Reading a minibinder interface on an acyl-CoA thioesterase

A glutamate stands out on one helix of the target, an acyl-CoA thioesterase from the FCB group, placing a negative charge beside a patch of isoleucines. Nearby, a hydrophobic loop leads into an exposed strand edge. No binder described here was made or assayed; both the structures and the effects on binding were computed.

Target sequence: MRQGESRFRVRYVESDQMGVVHHSNYIIWFEQGRTDYMREIGVDYADVEREGIFLPVAELHIRYGAPARYGDEVRVLTRVERVQSRAVTFAYEVFRADSDELLASGYTRLVAMDASGVARRLPDSIIARFADVAHAPAS

Starting binder: MIKPVKLNEKYTLFFQKQGDIINIRLFNEETGFMHLVAFLDKEGNFVPIDEEAFKKYEEIIKREALR

That glutamate was E31. In the starting model, the binder's fourth strand paired with the target's edge, G32, M34 and L36 making backbone hydrogen bonds to target I62, L60 and A58, respectively. The binder's other strands faced the helices and the target loop from F54 to V57. Every swap was made in the binder, and each mutant was built on the running best and compared with it.

Q16E, on the binder's second strand, was predicted to strongly disfavor binding. The glutamine had hydrogen-bonded to target E31. The glutamate gained a salt bridge to target R34 but sat close to E31, so repulsion probably outweighed the new pairing. Binder T31 also lost its backbone hydrogen bond to target H61.

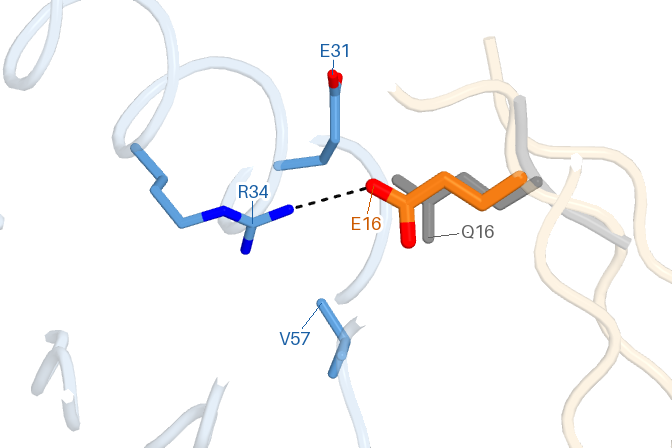
Q16E beside target E31, R34 and V57, with the old side chain gray, the new one orange and target residues blue. These views use one predicted model apiece and draw its polar contacts as dashes; some don't hold up in repeat predictions, and the text doesn't count them.

The I21M and F39Y form of the binder was expected to grip the target far less tightly. On the third strand, I21 had rested against target F54 and P56, whereas the flexible methionine found no steady partner. On the fourth, the tyrosine traded F39's contact with target G117 for a hydrogen bond to the backbone of A115. Lost hydrophobic packing was a plausible cause, but the swaps could not be judged separately.

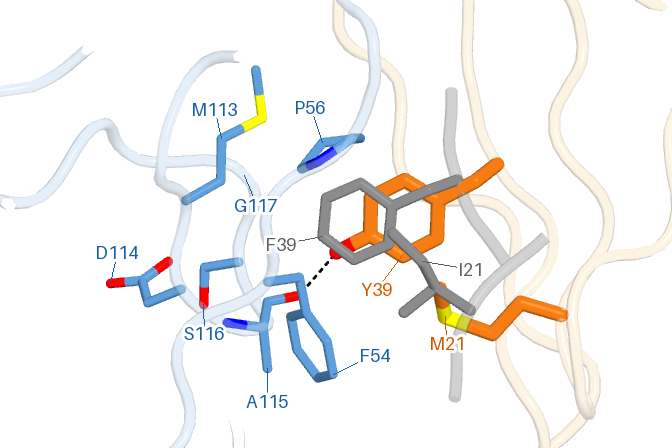
I21M and F39Y with target F54, P56 and the loop from M113 to G117.

F33Q, on the fourth strand, sharply weakened predicted binding. The glutamine still lay against target H61, as the phenylalanine had, while binder I21 slipped off target P56 and binder L36 off A58. A smaller side chain may have covered the histidine less well, though the local contacts hardly explained so large a loss.

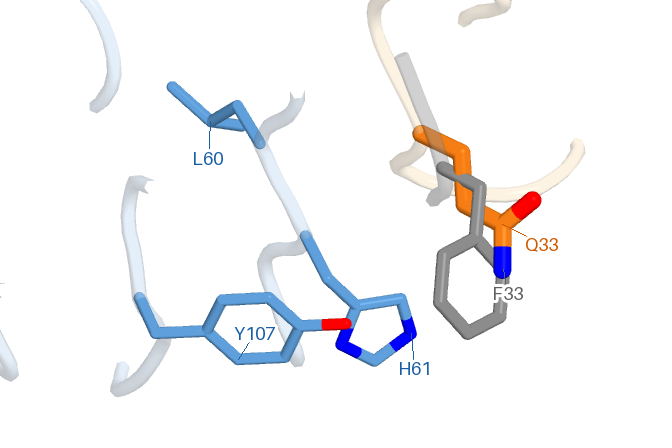
F33Q with target L60, H61 and Y107.

With I2T and F14Y in place, the binder underperformed the running best in the prediction. The threonine, on the first strand, kept I2's contact with target I28 and added a hydrogen bond to E31. The tyrosine, on the second, stayed against target S24 and I27 and bonded to H23. These hydrogen bonds may not have repaid the cost of taking hydroxyls out of water, but neither swap could be blamed individually.

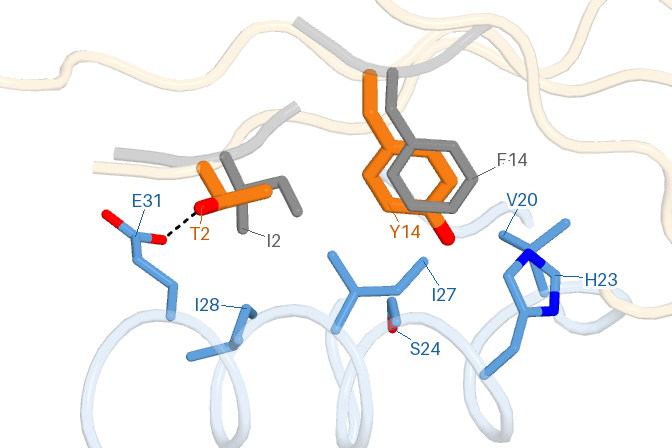
I2T and F14Y with target H23, S24, I27, I28 and E31.

Q16R was computed to disfavor binding heavily. Arginine might seem a natural partner for target E31, yet the glutamine's hydrogen bond gave way to a model in which the binder could not be reliably placed. Its bulk, or the nearby positive charge of target R34, may have interfered. With both charges faring badly, a neutral amide seemed the better fit here.

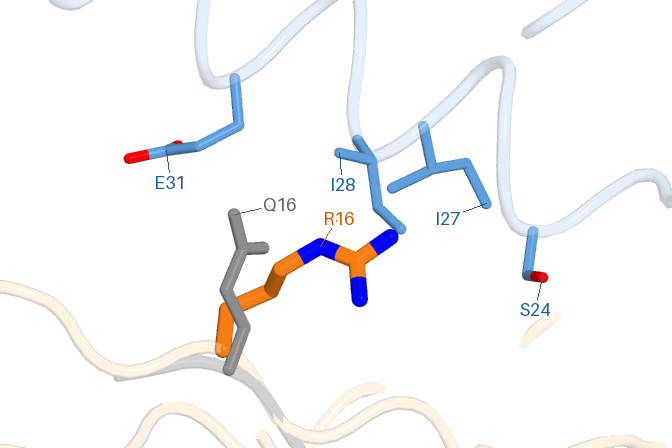
Q16R laid onto the earlier design's pose, with target S24, I27, I28 and E31.

The I21F form was predicted to hold the target more tightly, and it became the running best. Where the isoleucine had touched target F54 and P56, the phenylalanine spanned F54 and A115, and binder F39 now reached A115 too. A broad, rigid ring probably suited the hydrophobic surface between these two target loops, enough to offset the loss of binder D20's backbone hydrogen bond to target E49.

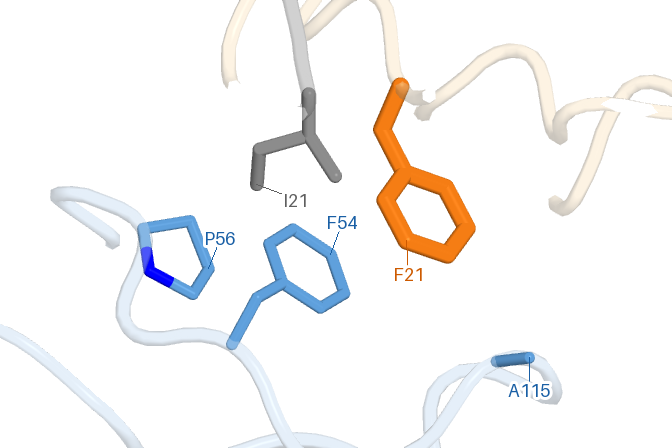
I21F with target F54, P56 and A115.

Q18V, on the second strand, weakened modelled binding, so the I21F design stayed. The glutamine had hydrogen-bonded to the backbone of target L55, while the valine only grazed E31. Valine is comfortable in a strand, but it apparently lacked the reach and polar tip that this position had been using.

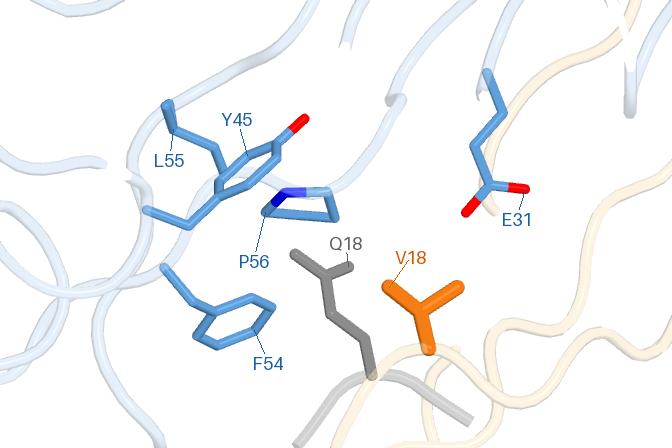
Q18V with target E31, Y45, F54, L55 and P56.

With R25V on its third strand, the binder was predicted to fall far short of the running best. The arginine had lain against target V57, and with valine there was no trustworthy model of the complex. Pairing one valine with another looks attractive, but a short, branched side chain may simply have failed to reach the target loop.

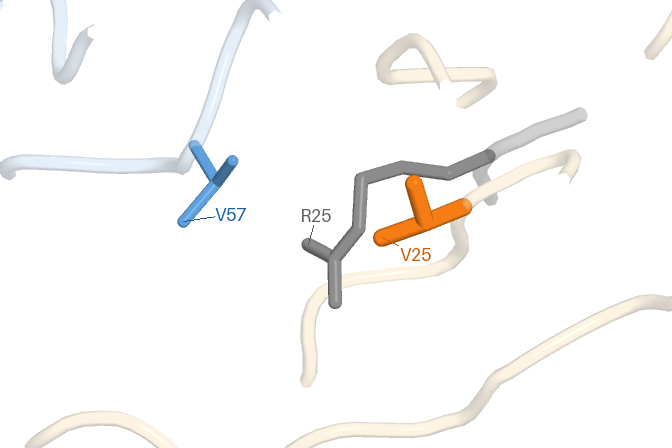
R25V with target V57.

L36W, within the strand that paired with the target, strongly disfavored binding in the calculation. The leucine had nestled among target P56, A58 and M113 while its backbone bonded to A58. The tryptophan mutant found no dependable docking position. Most likely the indole was too large for that space and interfered with the strand pairing.

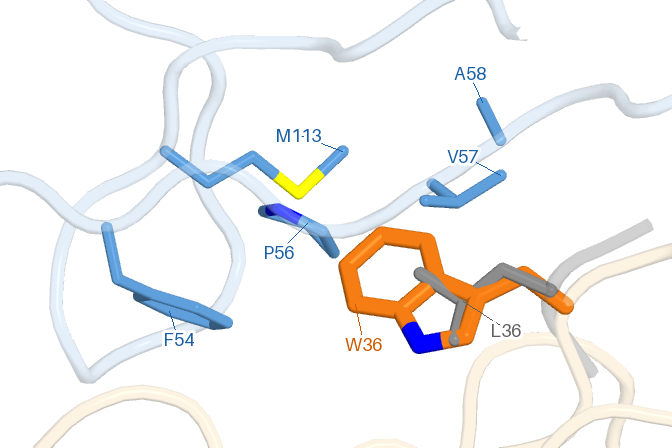
L36W with target F54, P56, V57, A58 and M113.

The F27Y and F39I form was expected to have a much looser grip. Binder F27, on the third strand, had touched target H23, and F39 had covered target F54, A115 and G117. With both changed, the binder's placement became uncertain. An awkward hydroxyl on the first or the loss of the second's ring could have been responsible; this mutant did not distinguish them.

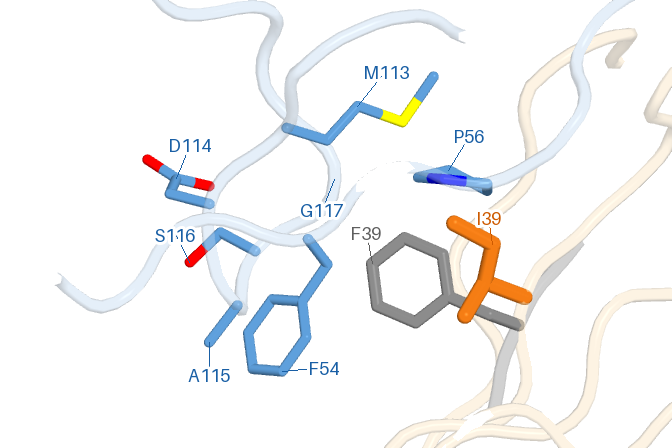
F39I, from the F27Y and F39I mutant, with target F54, P56 and M113 to G117.

R25Q strengthened predicted binding and joined I21F in the running best. The arginine had merely leaned on target V57, whereas the glutamine hydrogen-bonded to its backbone. The amide seemed to have the right length and chemistry to satisfy an exposed peptide group without bringing a charge to a hydrophobic loop. The gain came even though binder Q16 lost its hydrogen bond to target E31.

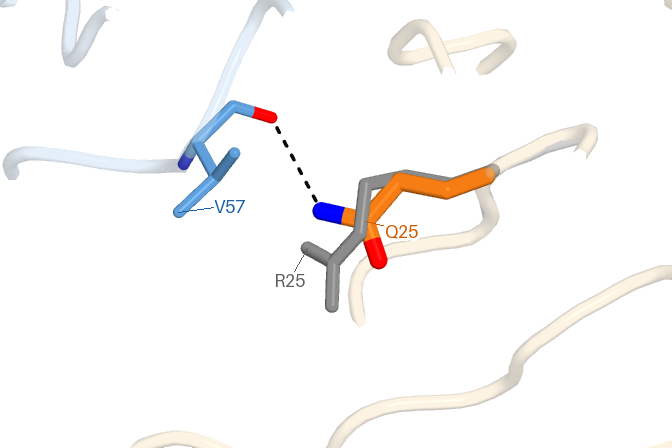
R25Q with target V57.

With F33R in place, the binder roughly matched the running best in predicted binding, and the swap was not kept. Arginine preserved the contact with target H61 and added a hydrogen bond to Y107, while binder I49 left target M113. Its long chain and flat guanidinium group may have stood in for the ring in a way the shorter glutamine could not.

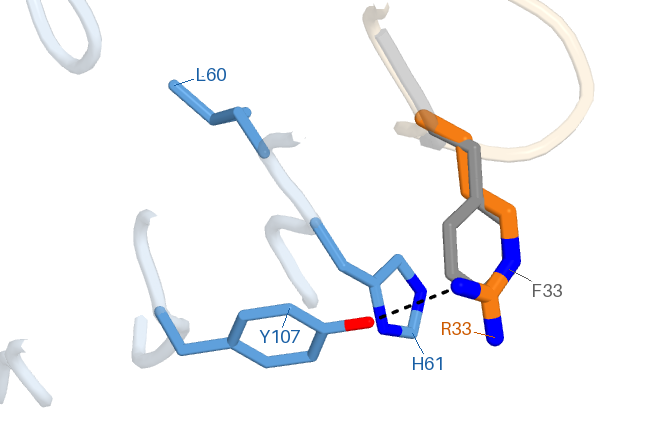
F33R with target L60, H61 and Y107.

F21D and G32K together were predicted to be highly unfavorable for binding. F21 had rested on target F54, and G32 had paired with the backbone of target I62, but the mutant gave no credible complex. Aspartate put a charge where a hydrophobic ring had been, and lysine may have crowded the start of the fourth strand. Either could have been enough.

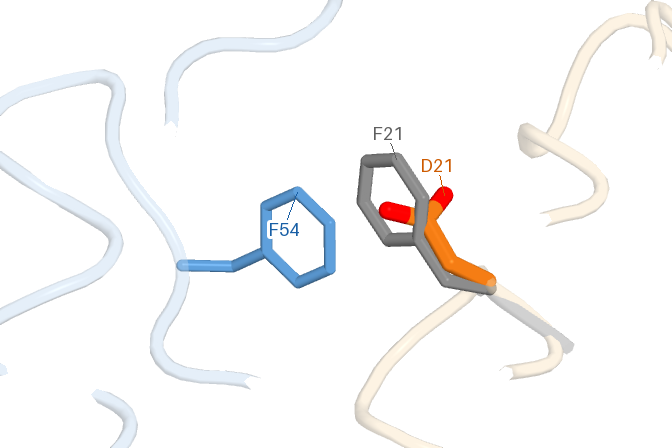
F21D, from the F21D and G32K mutant laid onto the earlier design's pose, with target F54.

The I2M and N23P form gripped the target more tightly in the model, and both swaps were carried forward. I2 had sat on target I27 and I28; the methionine instead lay against E31 and V57, with its backbone hydrogen-bonded to E31. On the third strand, N23 had by then only brushed target F54 and P56, and proline settled against both. Binder P4 also reached target I28, and binder Q16 bonded to the backbone of V57. Better hydrophobic coverage was a reasonable explanation, though the credit belonged to the pair.

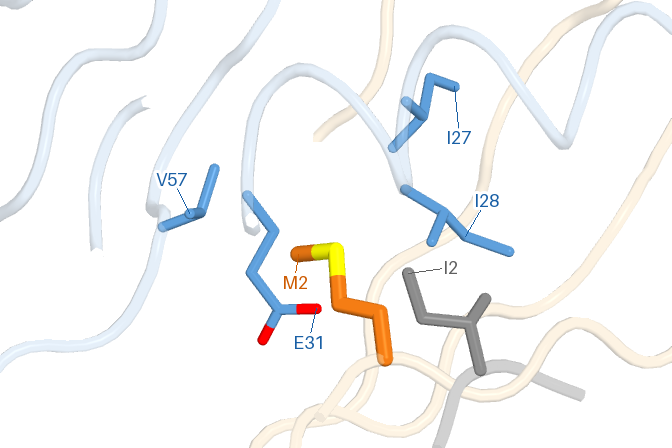
I2M, from the I2M and N23P mutant, with target I27, I28, E31 and V57.

Q25E greatly weakened computed binding. The glutamine's hydrogen bond to the backbone of target V57 disappeared, leaving only a glancing contact, and binder M2 and Q16 lost their hydrogen bonds to the target as well. Glutamate has nearly the same shape but cannot donate a hydrogen bond when charged, which suggested that the amide had been donating to a backbone carbonyl.

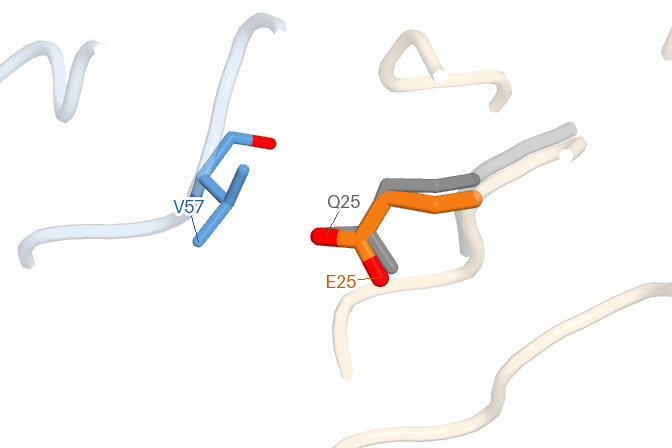
Q25E with target V57.

With T31S, in the loop before the fourth strand, the binder was predicted to perform about as well as the running best, which was retained. Serine made the same backbone hydrogen bond to target H61 as threonine. Since the contact ran through the main chain, the missing methyl group apparently mattered little.

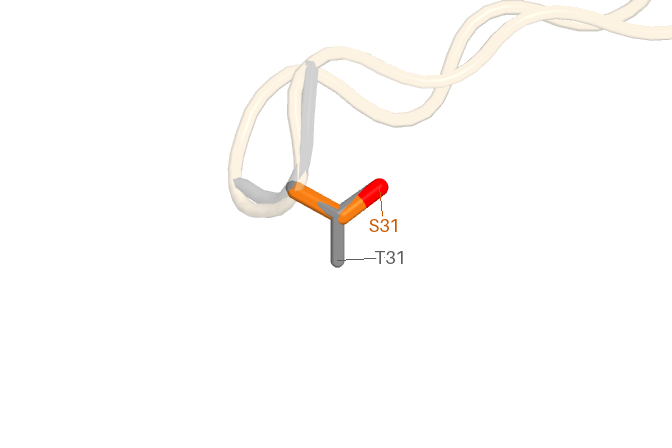
T31S, with no target residue close enough to be drawn.

H35F, on the fourth strand, was predicted to disfavor binding and was dropped. The histidine had only skimmed target A58 and E59, and the phenylalanine no more than skimmed A58. Meanwhile binder L36 lost touch with target P56 and M113, and binder P23 with F54. The new ring seemed to gain little for itself while unsettling the packing nearby.

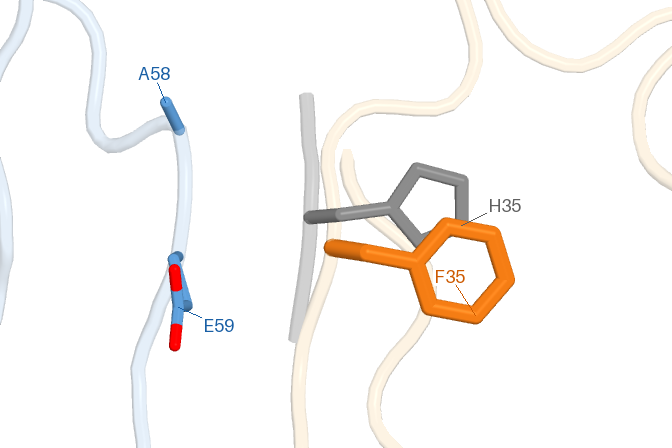
H35F with target A58 and E59.

The best design overall carried I2M, I21F, N23P and R25Q. Its interface was modelled with confidence, and it was predicted to bind far better than the starting binder.

Final binder: MMKPVKLNEKYTLFFQKQGDFIPIQLFNEETGFMHLVAFLDKEGNFVPIDEEAFKKYEEIIKREALR

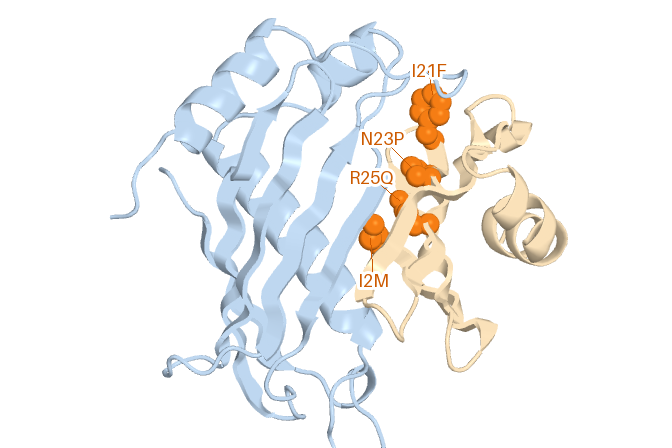
The final complex, with the target pale blue, the binder pale orange and the side chains that differ from the start as orange spheres.

For this target, the predictions favored a binder that pairs with the exposed strand edge through G32, M34 and L36 and surrounds that pairing with well-fitted hydrophobic side chains. Binder position 36 preferred leucine to tryptophan, and position 21 preferred phenylalanine, which shared target F54 and A115 with binder F39. Methionine at 2 and proline at 23 were favored as a pair. Binder F14 and F27 covered the helical patch around target I27, although they, like F39 and G32, were never changed alone. Against target H61, binder position 33 accepted phenylalanine or arginine, and position 31 took threonine or serine.

The predictions also favored glutamine at binder positions 16, 18 and 25, with the amides at 16 and 25 finally bonded to the backbone of target V57. The things to avoid were a charge of either sign at 16, glutamate at 25, valine at 18 or 25, glutamine at 33, and phenylalanine at 35, where the side chain had little target surface within reach.